A leucine in one of the target's loops is the landmark of this site: side chains from several of the starting binder's helices gather around it. The target is a DUF1579 domain-containing protein from Actinomycetes, and the design is a minibinder of 77 residues. Every structure and binding outcome here is a computed prediction, and none has been measured.

Target sequence: MDDQLRHLNALVGEWETDGAHPLLPGEDIRGRATFEWLDGERFLIQRAHYDHPAIPDAVAVIGVTDGRLAMHYFDSRGVHRVYEVSAGPGKWEFRREDPDLAQQFTGTFSDDGTTLTTRGRMSRNGEDWEDDLTLTYRRTAV

Starting binder: MDELEKIMKETAEEFIYNQGSSPDYGGGSSKVLFLRFLYKALKEKKPEYIEGLTEKDVESLYNLSFDEILEKLRSNN

Predicted starting complex, target first:
């Protein structure tokens, strides 16, 4: 197993999420996420649900495609995106370049691995970056 | 929640849900674009709140909080 792929094990399991968005001040964006290996441990399957109408539910497949660690993301809007993934000790990142909406999500795990905090950033012109969705994942019982 | 606040919240929800095809703008452009959509929604549904204001006047509120924007628009009526 690739070292980066092995680091994805930190995501495995079930999580409750709490989030915030700059354009929804005071709104608590609650949700749930699961990460589960497909048999063979070459692809990690993420499922996300949000109890808020502004944030679409999503499914993602994370693994090596075309020689690179990538996430193929699909959501309830019918949007498909491909992110480049970087994983390391205590870190989880994915990003994509796009002329109309570039995105970067960076996450860090707590020392015991029970909390993951992610910060989303986006750019509409590739130069000026602004805050997007922030999520805190708290591990639930397996 | 009054009708102005409802329109503002629904505009924000719709903007976030559908973003990904908006034209490029400099830093902070999401809030400026949101305010542009808010202006258009109010012009259609509750134009009294933007009476005497241009689209650019509403966009210029980008550095105010949502509560401050609501207060400004309420007092404009």
């Amino acid at each position: 197993m690739d070292d980066q792929l092995r680091h994805l094990n930190a995501l495995v399991g079930e999580w409750e999420t709490d989030g915030a968005h700059p354009l929804l001040p005071g709104e608590d964006i609650r949700g749930r996420a699961t990460f589960e290996w497909l048999d063979g441990e070459r692809f990690l399957i993420q499922r996300a649900h949000y109890d808020h109408p502004a944030i679409p539910d999503a499914v993602a497949v994370i693994g090596v495609t075309d020689g690179r660690l990538a996430m193929h993301y699909f959501d309830s809007r019918g949007v498909h995106r491909v992110y480049e993934v970087s994983a390391g000790p205590g870190k989880w990142e994915f990003r994509r370049e796009d002329p109309d909406l570039a995105q970067q999500f960076t996450g860090t795990f707590s020392d015991d691995g029970t909390t993951l905090t992610t910060r989303g950033r986006m750019s509409r012109n590739g130069e000026d970056w602004e805050d997007d969705l922030t999520l805190t994942y708290r591990r639930t019982a397996v | 929640m009054d009708e102005l606040e409802k329109i503002m919240k629904e505009t924000a929800e719709e903007f976030i849900y559908n973003q990904g095809s908006s034209p490029d703008y400099g830093g902070g452009s999401s809030k400026v674009l949101f305010l542009r959509f808010l202006y258009k929604a109010l012009k259609e549904k509750k134009p009294e709140y933007i009476e005497g204001l241009t689209e650019k006047d509403v966009e210029s509120l980008y550095n105010l909080s949502f509560d401050e924007i609501l207060e400004k628009l309420r007092s404009n009526n």

That leucine is target L23, which forms a nonpolar patch with L24, P25 and A54. A more polar part of the target offers R77, R81, R124 and E130. Every swap is made in the binder, and each trial starts from the best design so far, the incumbent, and is judged against it.

## Trial 1: F34I

Binder F34, in helix 2, rests against target L23. Does the design bind worse after F34I?

Prediction: Yes, it binds worse, and the starting design stays. Isoleucine still reaches target L23, but binder F15 leaves that leucine for target R124. The aromatic ring may help organise the surrounding packing.

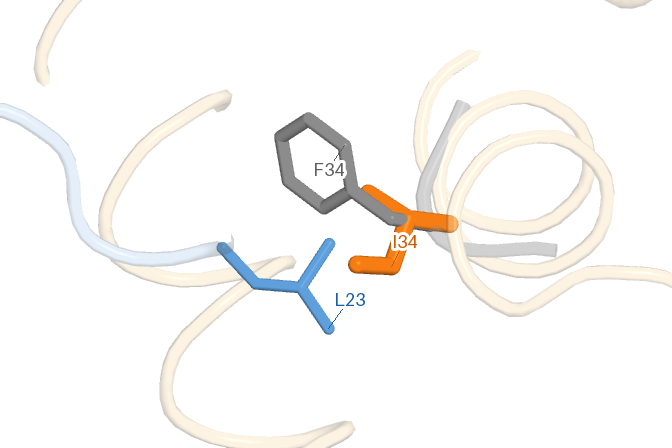
F34I beside target L23, with the old side chain gray, the new one orange and the target's residues blue. These views use one predicted model apiece and draw its polar contacts as dashes; the description keeps to bonds found in a majority of the models.

## Trial 2: S29H

Binder S29, in a loop, only grazes target R124 and E130. How would you characterise binding after S29H?

Prediction: Severely impaired, so the swap is dropped. The variant cannot be placed reliably on the target. Perhaps the loop needs a small residue here, however little it touches.

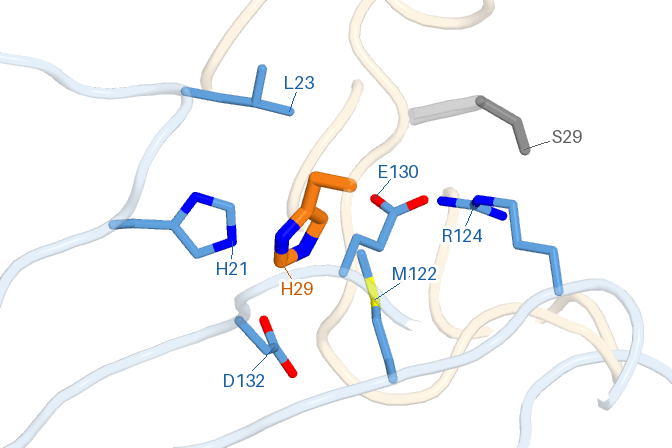
S29H laid onto the earlier pose, near target L23, R124 and E130.

## Trial 3: Y17R+G27A

Binder Y17, in helix 1, lies against target A54, P56 and R77, with a backbone hydrogen bond to R77. Binder G27, in a loop, has no lasting contact. What affinity change do you expect from Y17R+G27A?

Prediction: A large decrease, with no dependable pose. An arginine might be repelled by target R77, or alanine might restrict the loop, but the pair cannot tell us which matters.

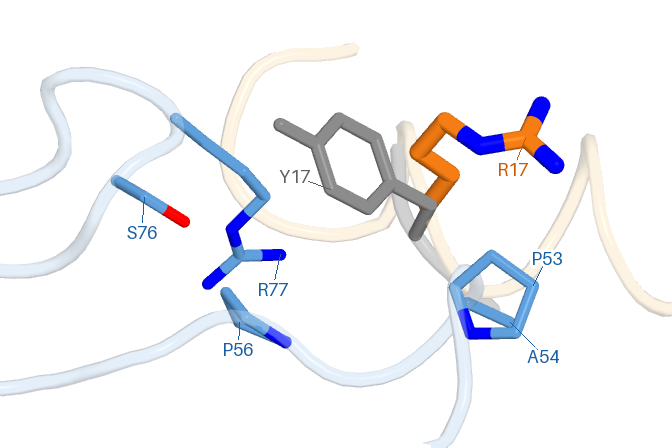
Y17R with target A54, P56 and R77.

## Trial 4: I16M

Binder I16, in helix 1, nestles among target H21, L23, L24 and A54. If you tried I16M, what would you anticipate?

Prediction: A decline. Methionine meets the same residues and backbone hydrogen bonds appear elsewhere, but binder Y17 loses target P56. A flexible chain probably fills this spot less snugly than branched isoleucine.

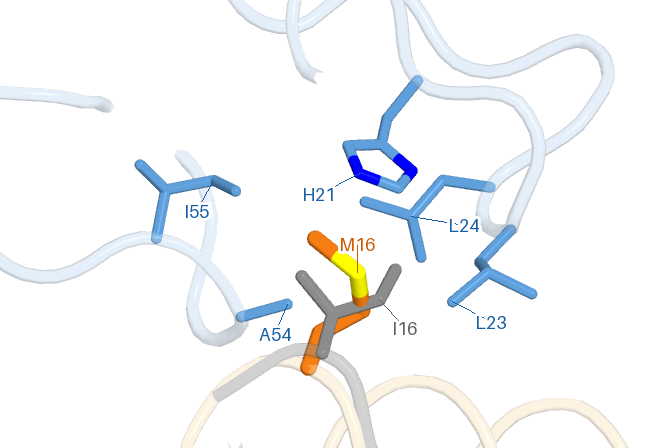
I16M among target H21, L23, L24 and A54.

## Trial 5: Q19N

Binder Q19, in a loop, touches target M122 and hydrogen-bonds to target R124. In what direction, if any, would Q19N move binding?

Prediction: It stays about level, and the incumbent keeps its place. The shorter asparagine only brushes target L101 and R124, which suggests that glutamine's contacts contribute little.

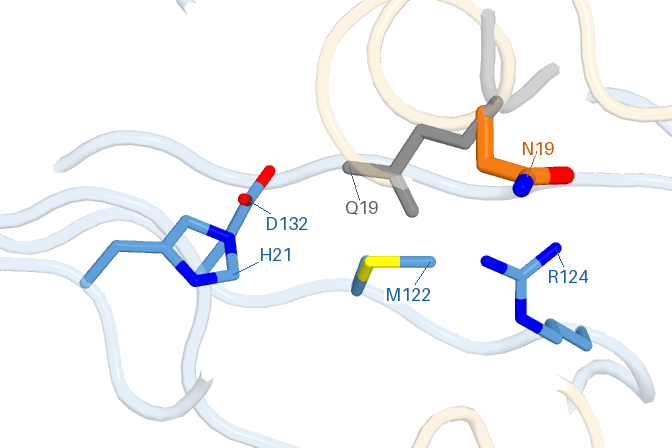
Q19N near target M122 and R124.

## Trial 6: Q19E

The binder therefore still has Q19, a neutral amide against target M122 and R124. Is it a worse binder after Q19E?

Prediction: No, it binds better, and Q19E is carried forward. Glutamate forms salt bridges with target R77 and R81, lies against R77 and L101, and makes a backbone hydrogen bond to R124. As it is nearly the size of glutamine, the likely benefit is a negative charge among the target's arginines.

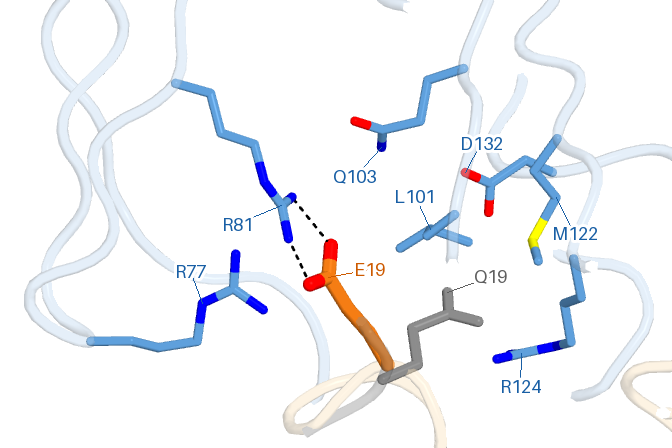
Q19E with target R77, R81, L101 and R124.

## Trial 7: E13F+L33F

Binder E13, in helix 1, touches target H52 and A54, close to the like charge of target E27. Binder L33, in helix 2, leans on target R124. How would you describe binding after E13F+L33F?

Prediction: Greatly impaired, and neither swap is kept. No trustworthy pose emerges. Either ring could be too bulky, and their effects cannot be separated.

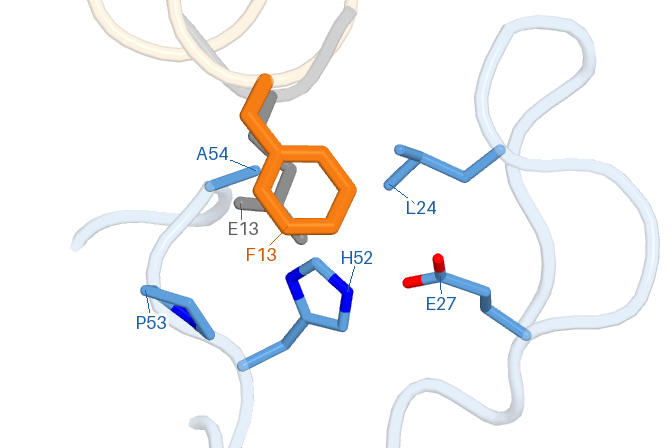
E13F near target E27, H52 and A54.

## Trial 8: I16Y+G28E

Binder I16 sits against target H21, L23, L24 and A54, while binder G28, in a loop, skims target R124. What is the expected affinity change for I16Y+G28E?

Prediction: A large decrease, with the binder's placement uncertain. Tyrosine may crowd the nonpolar patch, though losing a flexible glycine could also strain the loop.

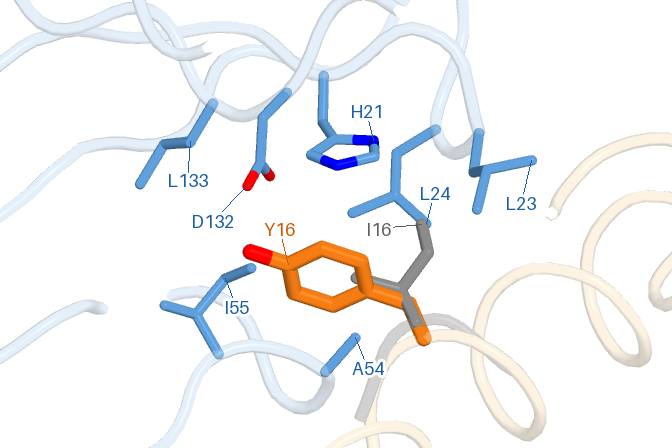
I16Y among target H21, L23, L24 and A54.

## Trial 9: Y25G

Binder Y25, in a loop, makes only glancing contact with target D100. What would you anticipate from Y25G?

Prediction: A steep decline. Glycine has no stable contact and the binder shifts; its G20 gains a backbone hydrogen bond to target R77, while its S30 loses a hydrogen bond to target E130. The tyrosine plausibly supports the loop's shape.

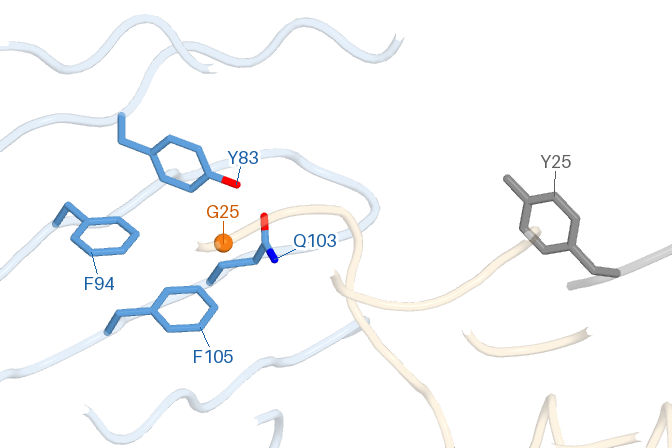
Y25G, with the old binder laid onto the new pose and target Y83, F94, Q103 and F105 drawn.

## Trial 10: L33K

Binder L33 lays its nonpolar side chain against target R124. Which way, if any, would L33K move binding?

Prediction: Sharply downward. Lysine puts a positive charge beside that arginine, so repulsion is a likely cause. Elsewhere, binder E19 picks up target M122, while binder F66 loses target L23.

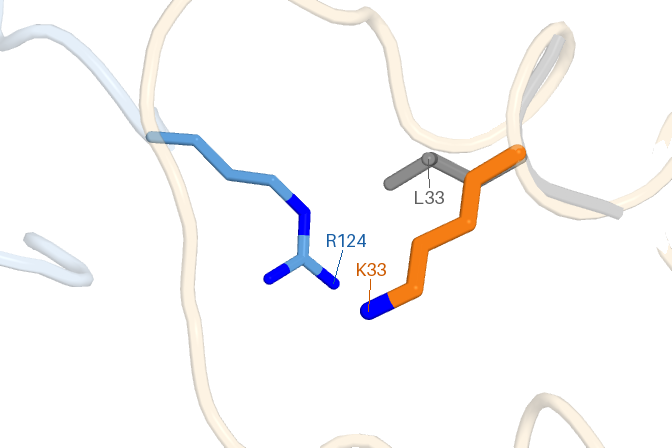
L33K beside target R124.

## Trial 11: I16K

Binder I16 covers target L23 and L24, along with H21 and A54. Does I16K make a worse binder than the incumbent?

Prediction: Yes, far worse, with no reliable pose to inspect. Lysine lacks isoleucine's compact shape, and burying its charge among leucines would presumably be costly.

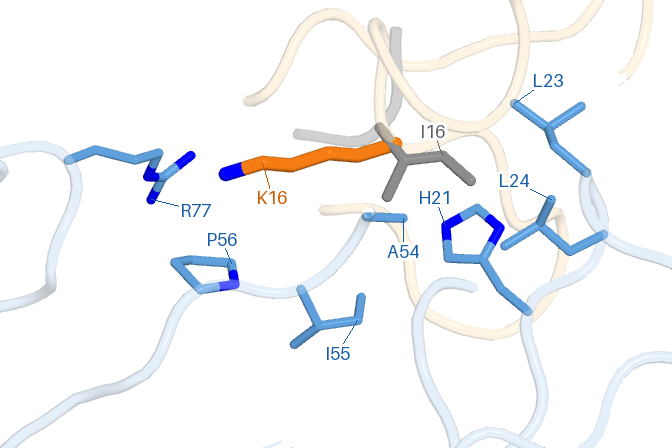
I16K laid onto the earlier pose, among target H21, L23, L24 and A54.

## Trial 12: L33D

The incumbent still has L33 resting on target R124. How would you characterise the outcome of L33D?

Prediction: Impaired binding. Although its charge complements the arginine, the short aspartate hardly reaches it. With both charges faring worse than leucine, nonpolar packing seems to be what this position supplies.

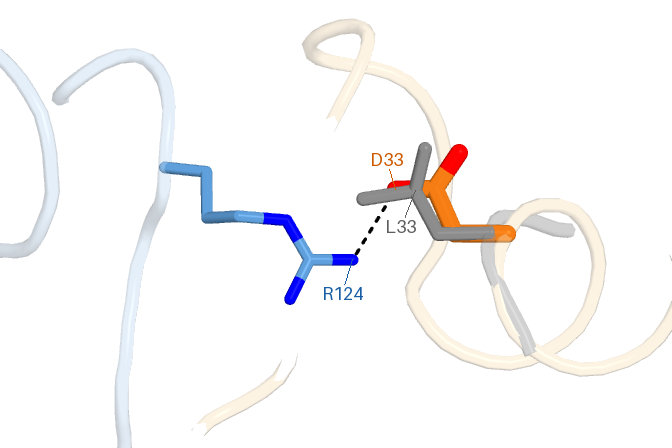
L33D beside target R124.

## Trial 13: K9Y

Binder K9, in helix 1, lies against target E27 and forms a salt bridge with it. What affinity change do you expect for K9Y?

Prediction: A decrease. Tyrosine touches target P25 and E27 and hydrogen-bonds to the P25 backbone, but these contacts apparently do not repay the lost charge pair.

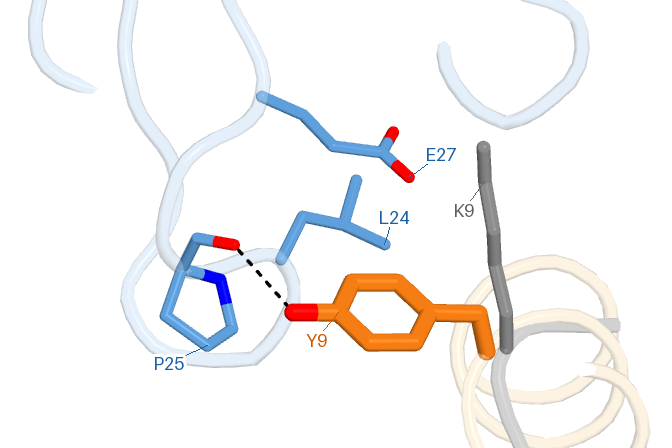
K9Y with target L24, P25 and E27.

## Trial 14: I16A+F66M

Binder I16 contacts target H21, L23, L24 and A54, and binder F66, in helix 4, covers target L23 and P25. If you tried I16A+F66M, what would happen to binding?

Prediction: A large decline, and no credible pose. Alanine probably leaves a hollow where isoleucine sits, although the methionine may share the blame.

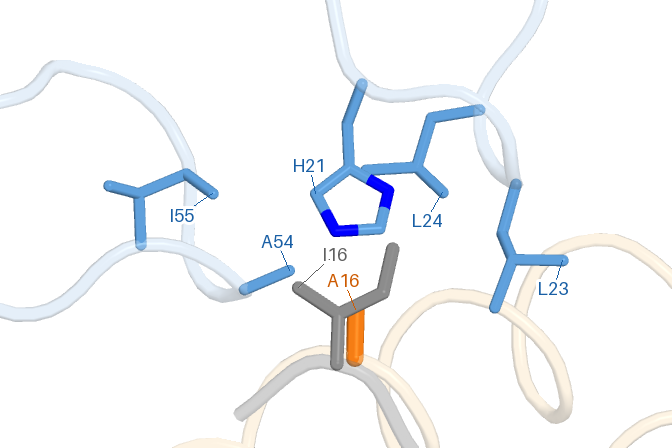
I16A among target H21, L23, L24 and A54.

## Trial 15: S29D

In the incumbent, S29 just brushes target E130. In what direction, if any, would S29D move binding?

Prediction: Steeply downward, with the pose unresolved. Repulsion from target E130 is possible, but histidine also does badly here, so the loop may depend on serine's small, neutral side chain.

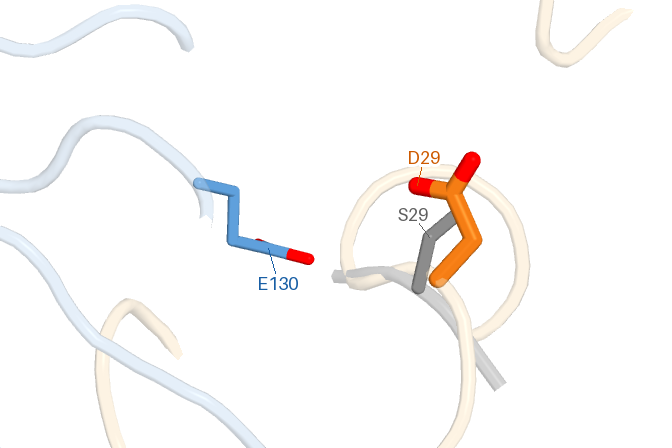
S29D laid onto the earlier pose, beside target E130.

## Trial 16: I16F

Binder I16 presents a branched hydrocarbon to target H21, L23, L24 and A54. Is binding worse after I16F?

Prediction: Yes, much worse, and the variant finds no convincing placement. Phenylalanine is nonpolar too, so this result, like that for methionine, suggests that size and shape matter alongside hydrophobicity.

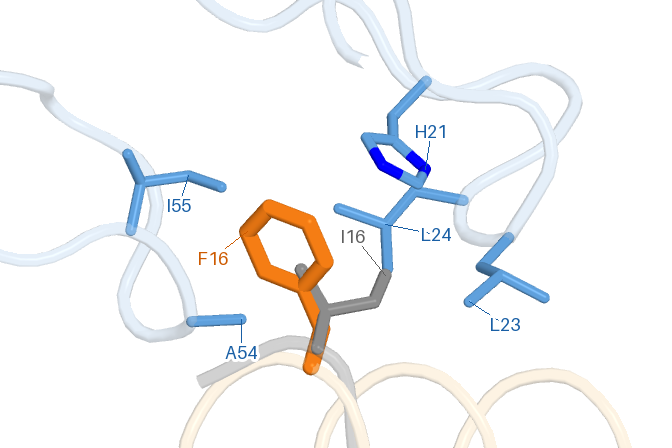
I16F among target H21, L23, L24 and A54.

## Trial 17: F66L

Binder F66 sets its ring against target L23 and P25. How would you describe the outcome of F66L?

Prediction: Improved binding, and F66L joins Q19E in the incumbent. Leucine keeps both contacts, and binder A12 now meets target L24. The smaller side chain may let helix 1 settle closer.

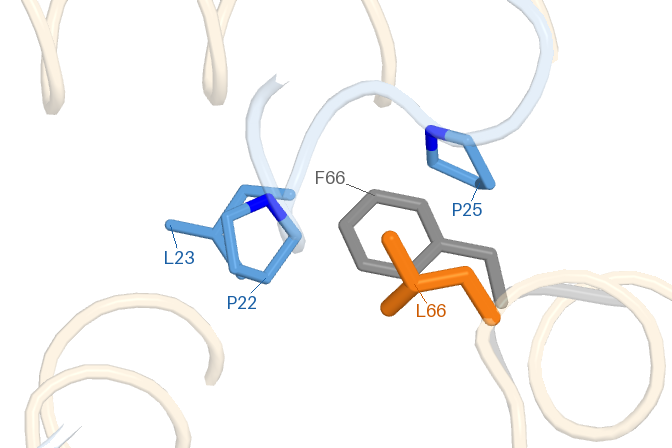
F66L with target P22, L23 and P25.

## Trial 18: S30D

Binder S30, in helix 2, hydrogen-bonds to target R124 and E130, with a backbone hydrogen bond to E130 as well. What is the expected affinity change for S30D?

Prediction: A large decrease. Aspartate gains a salt bridge to target R124, but the bonds to E130 vanish and the pose moves. Binder A12, Y17 and E19 lose target L24, P56 and L101, respectively. A hydroxyl can serve both a basic and an acidic partner, whereas aspartate probably repels the acid.

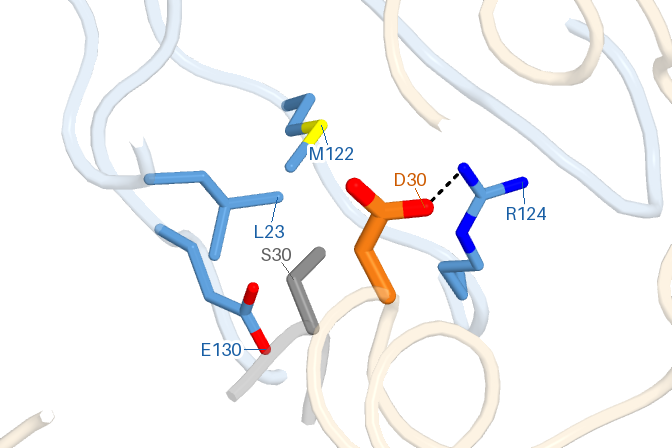
S30D with target R124 and E130.

## Trial 19: E13V+F37D

Binder E13 now touches target L24, H52, P53 and A54, still near the negative charge of target E27. Binder F37, in helix 2, has no persistent target contact. What would you anticipate from E13V+F37D?

Prediction: An improvement, and both swaps are kept. Valine rests on target L24, P53 and A54, while binder D37 makes no lasting contact. Relief of repulsion from target E27 is plausible, but neither swap is tested alone, so neither can claim the credit.

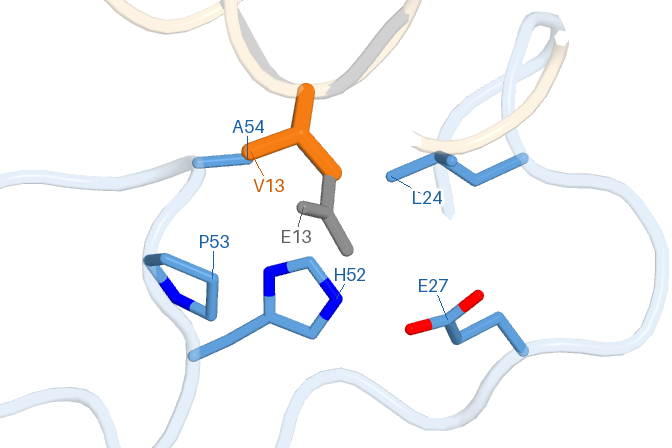
E13V near target L24, E27, P53 and A54.

## What this target wants

The best design carries E13V+Q19E+F37D+F66L. It is predicted to bind far better than the start, and its interface is modelled with confidence.

Final binder: MDELEKIMKETAVEFIYNEGSSPDYGGGSSKVLFLRDLYKALKEKKPEYIEGLTEKDVESLYNLSLDEILEKLRSNN

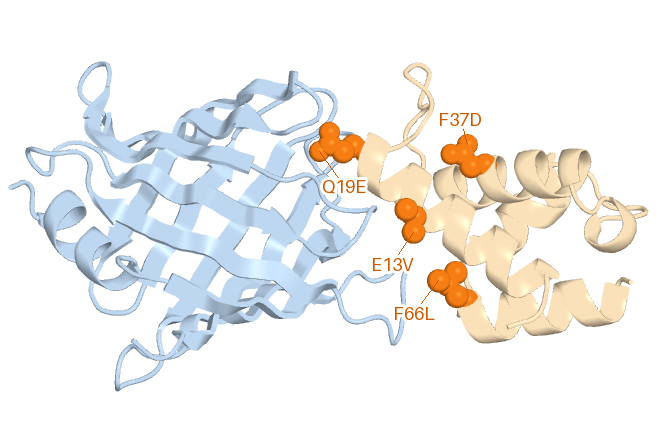
The final complex, with the target pale blue, the binder pale orange and the side chains that differ from the start as orange spheres.

Around target L23, the predictions favor closely fitted nonpolar side chains. Binder I16 is central, with isoleucine preferred over every replacement tried. The binder's A12, F15, F34 and L66 complete this packing, with phenylalanine favored over isoleucine at 34 and leucine over phenylalanine at 66. Binder Y17 and V13 cover the region around target A54, though the valine is supported only in combination with binder D37.

On the polar side, the predictions favor binder K9 against target E27, binder E19 against target R77 and R81, a serine at binder position 30 linking target R124 and E130, and a leucine at 33 lying along target R124.

They discourage a bulky ring or lysine at binder position 16, charge at 33, and aspartate at 29 or 30. They also favor keeping binder Y25 and S29, which hardly meet the target but may hold the binder's loop in the shape the interface needs.